# Antibody Fv designs against oligoribonuclease

Target, oligoribonuclease: MAVNDLRLVWLDMEMSGLDPEKERILEVAVVVTEPDLTLVAEGPVLVIHQSDEVLAGMDKWNTSTHGRSGLTEKVRTSVLTEEQAEDILLDFLAPLVPKGASPLCGNTISQDRRFMYKYMPRFESYFHYRNLDVSTLKELSRRWKPEVYKGFDKKSRHEALADIYESIDELRYYREHFIKL

Starting Fv, numbered sequentially along each chain: VH: QVQLQQSGPRLVRPSQTLSLTCAISGDSISSSGSIWSWIRQSPSRGLEWLGRTLSFGTWINDYAVSVKSRITVNPDTSRNQFTLQLNSVTPEDTALYYCARIRYSQSSPMYSAFGYWGQGTLVTVSS VL: QSALTQPASVSGSPGQSITISCTGTSSDVGRYYKVNWYQQHPDKAPKVLLYEDSKRPSGVSSRFSGSKSGNTASLTISGLQAEDQADYHCSSKAWGKPPVFGGGTKLTVL

Structure prediction before any mutation:
Amino acid sequence: MAVNDLRLVWLDMEMSGLDPEKERILEVAVVVTEPDLTLVAEGPVLVIHQSDEVLAGMDKWNTSTHGRSGLTEKVRTSVLTEEQAEDILLDFLAPLVPKGASPLCGNTISQDRRFMYKYMPRFESYFHYRNLDVSTLKELSRRWKPEVYKGFDKKSRHEALADIYESIDELRYYREHFIKL
Amino acid sequence: QVQLQQSGPRLVRPSQTLSLTCAISGDSISSSGSIWSWIRQSPSRGLEWLGRTLSFGTWINDYAVSVKSRITVNPDTSRNQFTLQLNSVTPEDTALYYCARIRYSQSSPMYSAFGYWGQGTLVTVSS
Amino acid sequence: QSALTQPASVSGSPGQSITISCTGTSSDVGRYYKVNWYQQHPDKAPKVLLYEDSKRPSGVSSRFSGSKSGNTASLTISGLQAEDQADYHCSSKAWGKPPVFGGGTKLTVL
Repeated sequence: MAVNDLRLVWLDMEMSGLDPEKERILEVAVVVTEPDLTLVAEGPVLVIHQSDEVLAGMDKWNTSTHGRSGLTEKVRTSVLTEEQAEDILLDFLAPLVPKGASPLCGNTISQDRRFMYKYMPRFESYFHYRNLDVSTLKELSRRWKPEVYKGFDKKSRHEALADIYESIDELRYYREHFIKL
Repeated sequence: QVQLQQSGPRLVRPSQTLSLTCAISGDSISSSGSIWSWIRQSPSRGLEWLGRTLSFGTWINDYAVSVKSRITVNPDTSRNQFTLQLNSVTPEDTALYYCARIRYSQSSPMYSAFGYWGQGTLVTVSS
Repeated sequence: QSALTQPASVSGSPGQSITISCTGTSSDVGRYYKVNWYQQHPDKAPKVLLYEDSKRPSGVSSRFSGSKSGNTASLTISGLQAEDQADYHCSSKAWGKPPVFGGGTKLTVL
């Protein structure tokens, strides 16, 4: 595989809540695509250990959602730290994408970036400072072309890897139906 | 228990291709997060990392700049092994060749170090 | 040439402590790099002795300790024993990069 400056690194995280000052990262996944969104490589799905205190402090929605998916138990039994997860993610990315080349890609990705800045700063610094946030196109389509906005049926499984592929599919949908090329 | 068993020729002529095999037992080569590497050792250069194939869900290859134009590292999942091919060898490629493994671990803390090594294969490049 | 500088040889008597250094630039050994140490007996593959600067894997004696200050990592062996006679290699692991190795140090136990 060859390194390409225009490749896109897609990310999704599951967290214990919304506030990075109080909450922690539970799961992270990455996917690399060519600029045309064809798959280059699927990265690891990393479940990060967090204390019973962190897990008990989750609100009702997070407690229920992560309990049903089985993520809470995987977090409890994982021995992986945030620092170790950074190294693994960077070992995956470095052969595929140069440091600083890719924006951080995903859905509402600025929220993930807040957690990365606090808990995974080396991984965060591997990305260009720009984001490629599919939710921007979602908000524009909602305002300018509601029929396009309503035409994408997103399941949001709250599983990091599955949600990445949904974000990629959502961008493909906007490329076809919303963006004039 | 994971073991790495090497095989391949001990003598290779200049300009030919050096081919070595590392067979894995006690685990699958496809185990997610496994990083399979070739490292060589000579008196003049010590330990020298050559390249790797990474098993994170998709196979990724990465090679040292010094050999990048001549090297291929291939996994072979059907035989649970990975190979080194080094083309156009010269006497300066004479070395003791090792295969080695790093594994990221949700159960072990040694993710940055080569925890498992093959027994080594001394390869001489001469006419 | 090795990116990391180690002394070519060191020696000590049984019961003594010795230190082996591994020096690089701030881009090789500094705050953001993990240093690993390997022990290699004659005709055997290297074996992990220390990882992430100072951590010991299970089964490695507490006589082996590691530290890092500035651009120099150090391996200290206390209570030197005849079985410690071996080659010792440092390596430096940058985030997302494969490790690089020092030139190696031959320890002789007198």

All structures and outcomes here were computed, and none has been tested by experiment.

## The light chain loops

Design 1 combined light Y33->S in CDR-L1 with light K97->S in CDR-L3, and against the starting design it won on predicted binding. Light position 33 had no stable target contact with either side chain. Light K97 had only grazed target D91, and the serine only grazed target A94.

The clearer changes were in the heavy chain. Heavy I35 came to rest against target D91 and heavy M110 against target Q84 and I88, while heavy T58 left target A41 and heavy Y111 left target Q84. The benefit may therefore have been indirect, and it could not be assigned to either mutation. Both were carried forward.

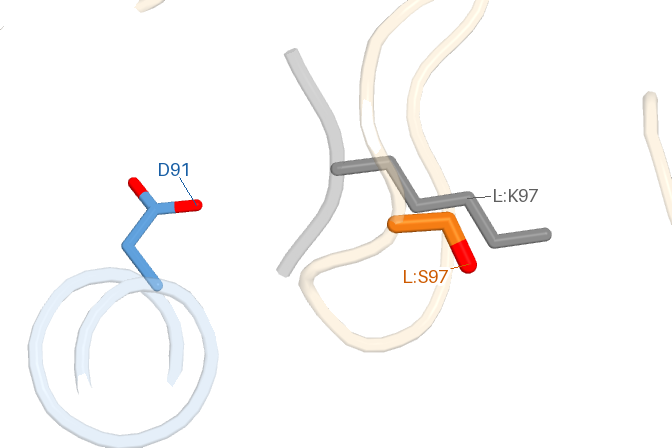
Light K97->S near target D91, with the old side chain in gray, the new one in orange and the target in blue. These views use one predicted model apiece and draw its polar contacts as dashes; the text follows the consensus of the predictions, so the two can differ.

Following light W95->S, design 2 was predicted to bind about as tightly as the best design so far. The CDR-L3 tryptophan had leaned on target K99. The serine instead hydrogen-bonded to target D87 and R122 and touched target L90, and the backbone of light G96 bonded to target D91. However, the salt bridges from heavy R52 to target D91 and from light K34 to target D87 were lost. One set of polar contacts seemed to have replaced another, and the mutation was not kept.

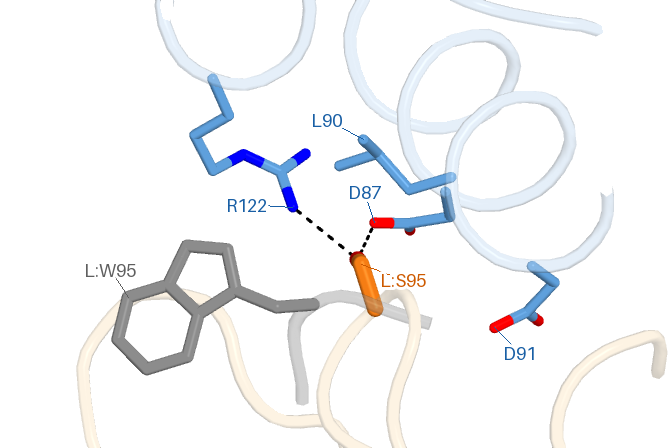
Light W95->S with target D87, L90, D91 and R122, the old binder superimposed on the new pose.

## CDR-H3 and CDR-H1

According to the structural model, heavy Y104->L in design 3 greatly decreased binding. This CDR-H3 tyrosine had lain against target I88 and D91 and hydrogen-bonded to the aspartate, serving both a nonpolar and a charged residue on one helix. Leucine offered neither the flat ring nor the hydroxyl, which may explain the loss. The variant could not be placed reliably on the target, so its contacts were unknown. The tyrosine stayed.

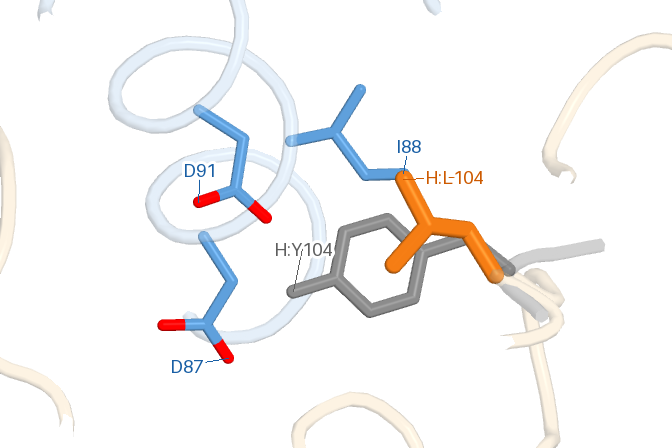
Heavy Y104->L with target D87, I88 and D91, the variant superimposed on the earlier design's pose.

Against the best design so far, heavy I35->F in design 4 lost heavily on predicted binding. Both side chains at this CDR-H1 position touched target D91. With phenylalanine, though, heavy Y104 lost its hydrogen bond to that aspartate, and heavy M110 came away from target Q84 and I88. New CDR-H3 contacts with target L46, V47 and L80 did not compensate. The larger ring probably crowded the residues gathered around target D91, and the mutation was dropped.

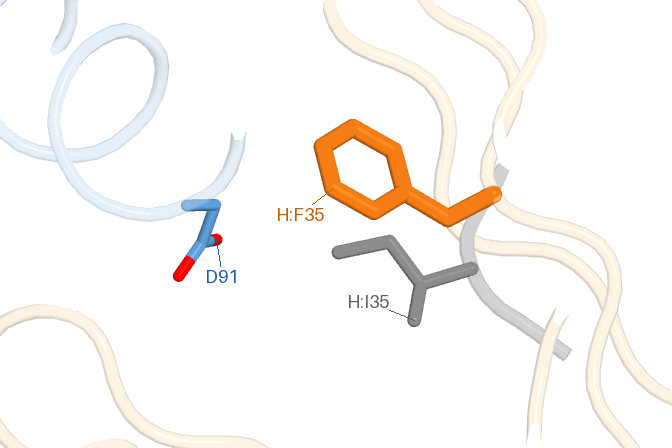
Heavy I35->F beside target D91.

Following heavy S107->Y and M110->K in CDR-H3, design 5 was expected to bind far less tightly. Heavy S107 had brushed target V79, and the tyrosine reached target T77. Heavy M110 had covered target L80, Q84 and I88, whereas the lysine found no lasting partner. Heavy Q106 also lost its hydrogen bond to the backbone of target V45. A charge may have suited that largely nonpolar patch poorly, but the bulky tyrosine could equally have been responsible. Neither mutation was kept.

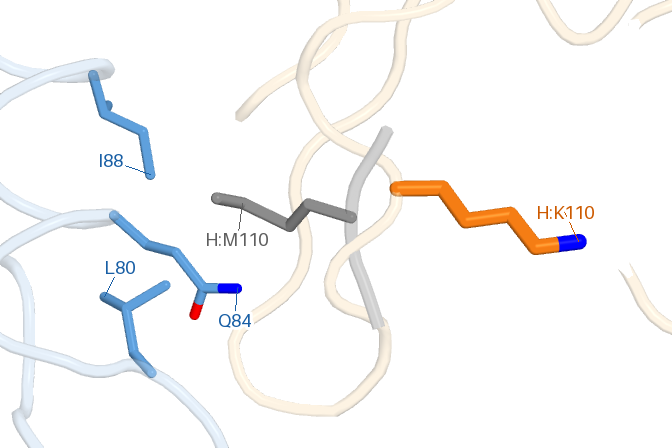
Heavy M110->K with target L80, Q84 and I88.

In the model, heavy Q106->N in design 6 left binding about unchanged. The glutamine had hydrogen-bonded to the backbone of target V45 and touched target L46. The shorter asparagine bonded to the backbone of target S78 and lay against target H49 and V79. Both made a backbone-to-backbone hydrogen bond with target V79, an interaction that needs no particular side chain. The Fv shifted, bringing heavy F56 onto target L46 and L80 while heavy I60 left target F92 and P95. These changes apparently balanced, and the glutamine was retained.

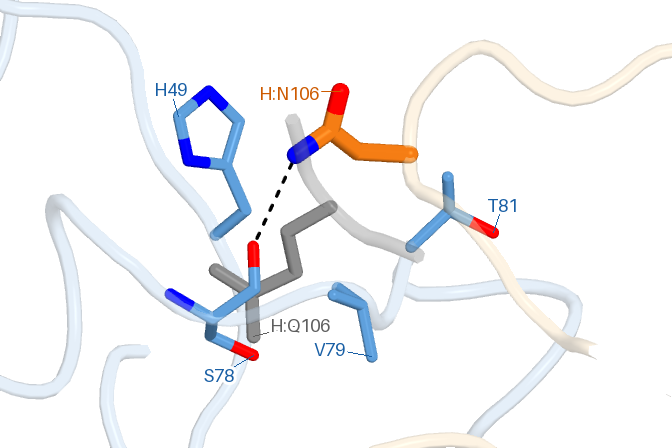
Heavy Q106->N with target H49, S78, V79 and T81, the old binder superimposed on the new pose.

Design 7, with heavy M110->T, roughly tied with the best design so far on predicted binding. Threonine gave up the methionine's contacts with target L80, Q84 and I88, while heavy Q106 picked up target L80. The methionine's packing thus appeared dispensable, so its loss alone was unlikely to explain design 5. The threonine was not carried forward.

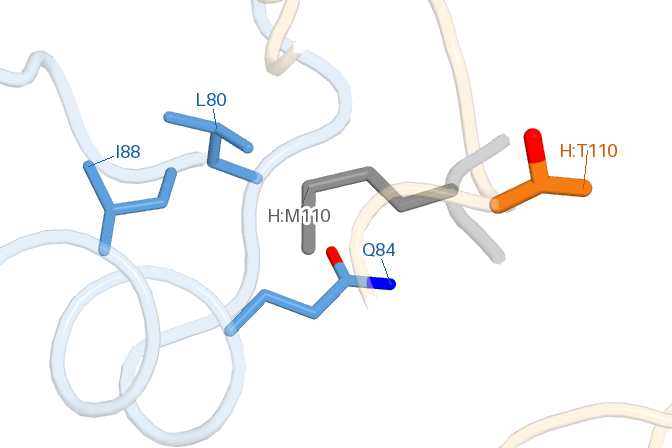
Heavy M110->T with target L80, Q84 and I88.

With heavy Y104->F, design 8 was predicted to bind much less tightly. The ring still met target I88, but its contact and hydrogen bond with target D91 were gone. Heavy I35 also left that aspartate, and heavy Q106 lost its bond to the backbone of target V45. Heavy Y111 formed its own hydrogen bond to target D91 without rescuing the design. Together with the leucine result, this suggested that nonpolar bulk was insufficient and that the hydroxyl helped seat the loop. The tyrosine again stayed.

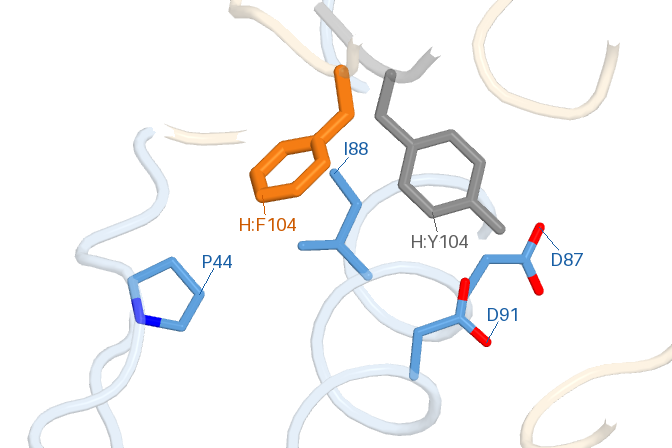
Heavy Y104->F with target P44, D87, I88 and D91.

## CDR-L1 and the CDR3 loops

According to the model, light Y32->D in design 9 sharply decreased binding. The CDR-L1 tyrosine had rested against target R122. Aspartate touched the same arginine but formed no salt bridge, despite its opposite charge. Meanwhile, light K34 lost its salt bridge to target D87, and light W95 left target K99. A broad ring may have been the better partner for the arginine, and an added negative charge may have been unwelcome near target E83 and D87. The mutation was dropped.

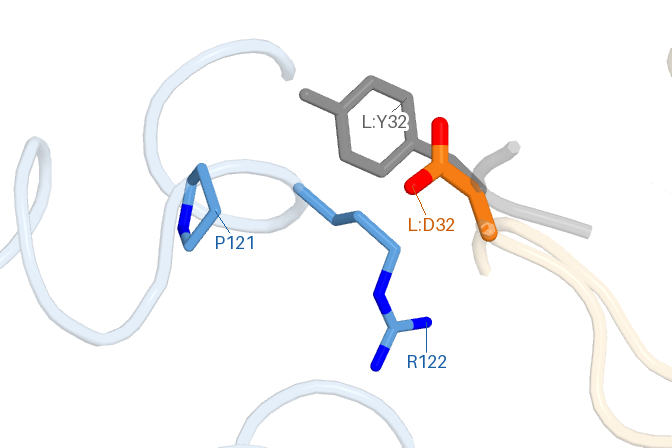
Light Y32->D with target P121 and R122.

Design 10 paired heavy Y104->F with the reversion light S33->Y, and it fell far behind the best design so far on predicted binding. Heavy Y104 had contacted target I88 and hydrogen-bonded to target D91, while light S33 had no regular partner. The variant's placement was too uncertain to show new contacts. Since the phenylalanine alone had been very costly in design 8, this result said little about light position 33. Neither mutation was kept.

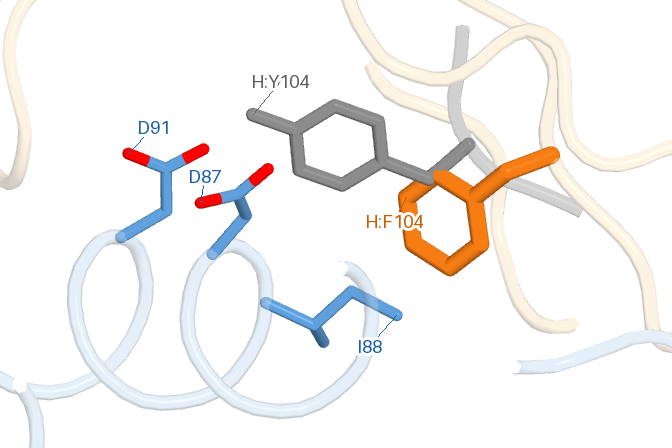
Heavy Y104->F, from the paired mutations, with target D87, I88 and D91.

Following light W95->F, design 11 was expected to bind more tightly. Where tryptophan had touched only target K99, phenylalanine kept that contact and added target R122 and Y126. The smaller ring seemed to fit better among the long basic side chains and the target's tyrosine, while offering a nonpolar face that the serine of design 2 lacked. This became the best design so far.

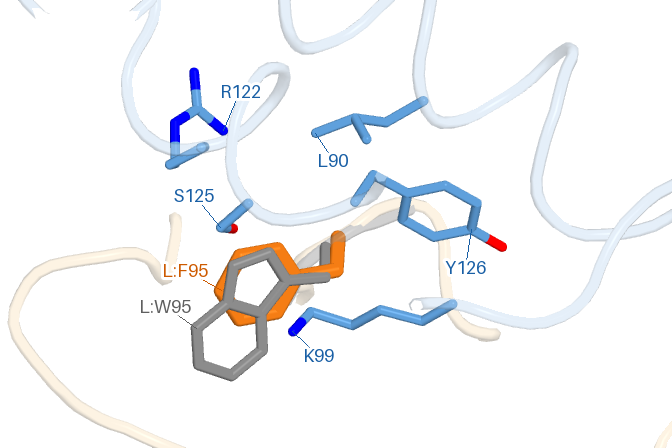
Light W95->F with target L90, K99, R122, S125 and Y126.

As modelled, light K34->N in design 12 left binding essentially unaffected. The CDR-L1 lysine had formed salt bridges with target E83 and D87, but it also sat near the positive charge of target R122. Asparagine made only a glancing contact with target D87, and light R31 took over the bridge to target E83. That replacement, along with reduced repulsion, may have offset the lost bridges. The lysine was retained.

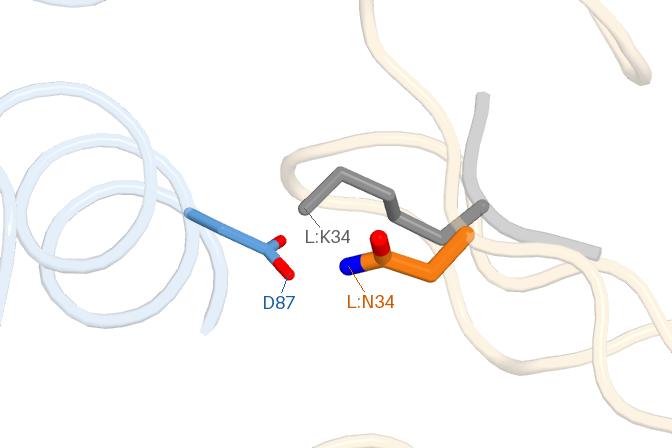
Light K34->N with target D87, the old binder superimposed on the new pose.

## CDR-H2, with CDR-H3 and CDR-L1

Against the best design so far, heavy R52->Y and Y111->F in design 13 lost by a wide margin on predicted binding. Heavy R52 in CDR-H2 had formed a salt bridge with target D91, whereas heavy Y111 in CDR-H3 had no persistent contact. No trustworthy pose emerged for the variant. Removing a positive partner of the aspartate was a plausible cause, but the mutations were not tested separately, and design 2 had tolerated losing that bridge. Both were dropped.

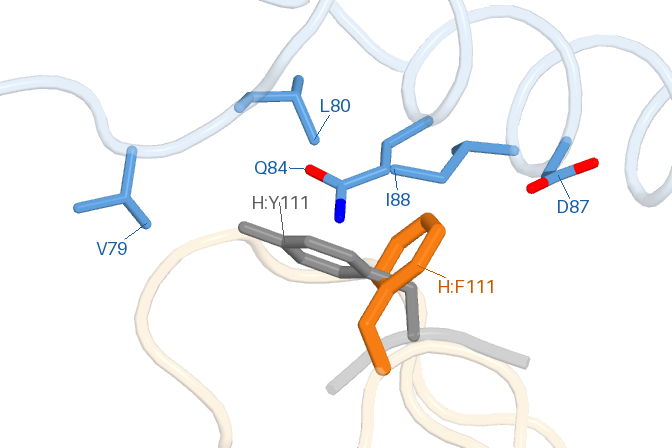
Heavy Y111->F with target V79, L80, Q84, D87 and I88, the variant superimposed on the earlier design's pose.

After light R31->K, design 14 was predicted to bind more tightly. The mutation preserved the positive charge at this CDR-L1 position, and neither side chain held a stable contact with the target, so the contacts did not explain the gain. It was carried forward into the best design so far.

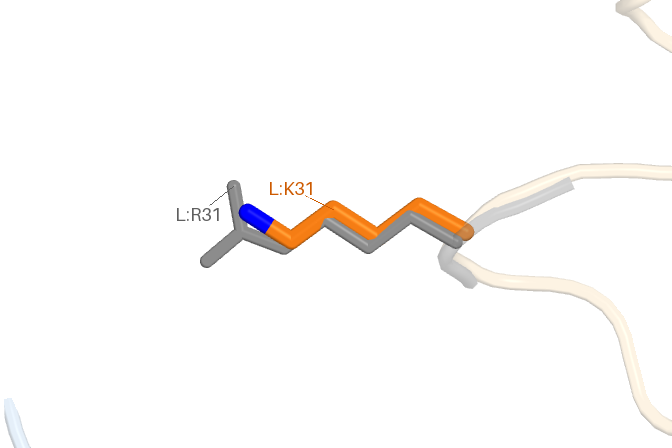
Light R31->K, with no target residue near enough to be drawn.

According to the structural model, heavy I60->F and N61->I in design 15 greatly decreased binding. Heavy I60 in CDR-H2 had nestled against target F92, P95 and L96, a nonpolar patch at the end of a helix. Phenylalanine reached only target F92. Heavy N61 had skimmed target P95, while its replacement had no steady partner, and framework residue heavy D62 also left that proline. The ring may have fitted the patch less well than the branched isoleucine, although either mutation could have caused the loss. Neither was kept.

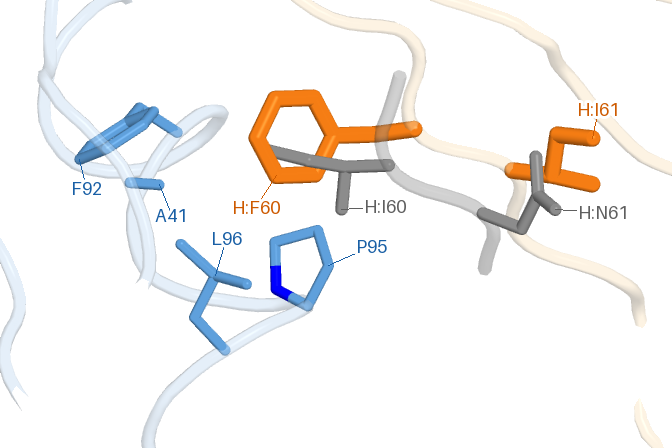
Heavy I60->F and N61->I with target A41, F92, P95 and L96.

Design 16 combined heavy I60->W with light Y32->W and lost badly to the best design so far on predicted binding. Heavy W60 kept target F92 but exchanged target P95 and L96 for P44 and I88. Light W32 lay against target R122, as the tyrosine had. The Fv shifted, separating heavy I35 from target D91, heavy F56 from target F92 and heavy D62 from target P95. This was again consistent with excess bulk at heavy position 60, though the light mutation may have contributed. Both were dropped.

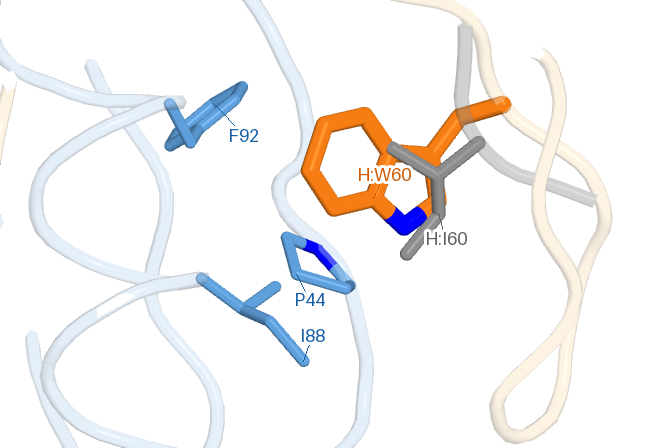
Heavy I60->W with target P44, I88 and F92, the old binder superimposed on the new pose.

## The whole interface

Design 14 ranked best overall, carrying light R31->K, Y33->S, W95->F and K97->S. Its predicted binding was far better than that of the starting design, and its interface was modelled with moderate confidence.

Final Fv: VH: QVQLQQSGPRLVRPSQTLSLTCAISGDSISSSGSIWSWIRQSPSRGLEWLGRTLSFGTWINDYAVSVKSRITVNPDTSRNQFTLQLNSVTPEDTALYYCARIRYSQSSPMYSAFGYWGQGTLVTVSS VL: QSALTQPASVSGSPGQSITISCTGTSSDVGKYSKVNWYQQHPDKAPKVLLYEDSKRPSGVSSRFSGSKSGNTASLTISGLQAEDQADYHCSSKAFGSPPVFGGGTKLTVL

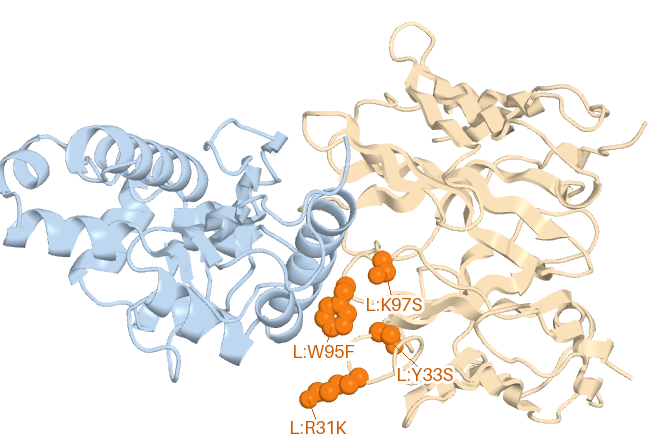
The final complex, with the target in pale blue, the Fv in pale orange and the side chains that differ from the start as orange spheres.

The predictions favored a binder centered on the target helix bearing I88, D91 and F92. Target D91 took positive partners in heavy R52 and light K93, with a compact isoleucine alongside at heavy position 35. Tyrosine was strongly preferred over leucine or phenylalanine at heavy position 104, although its hydrogen bond to target D91 did not appear in the final model. Nonpolar side chains covered the adjoining surface, with aromatic heavy F56 on target P44, I88 and F92, and branched heavy I60 on target F92, P95 and L96.

Around target R122, the predictions favored tyrosine at light position 32 and phenylalanine at light position 95. Lysine at light position 31 and the serine pair at light positions 33 and 97 were also preferred, without a clear direct contact. There was room for either amide at heavy position 106, methionine or threonine at heavy position 110, and lysine or asparagine at light position 34.

The predictions argued against removing the hydroxyl of heavy Y104, placing a ring at heavy position 35 or putting an acid at light position 32. On the weaker evidence of paired mutations, they also disfavored large aromatics at heavy position 60, loss of the charge at heavy position 52, and a tyrosine at heavy position 107 combined with a lysine at heavy position 110.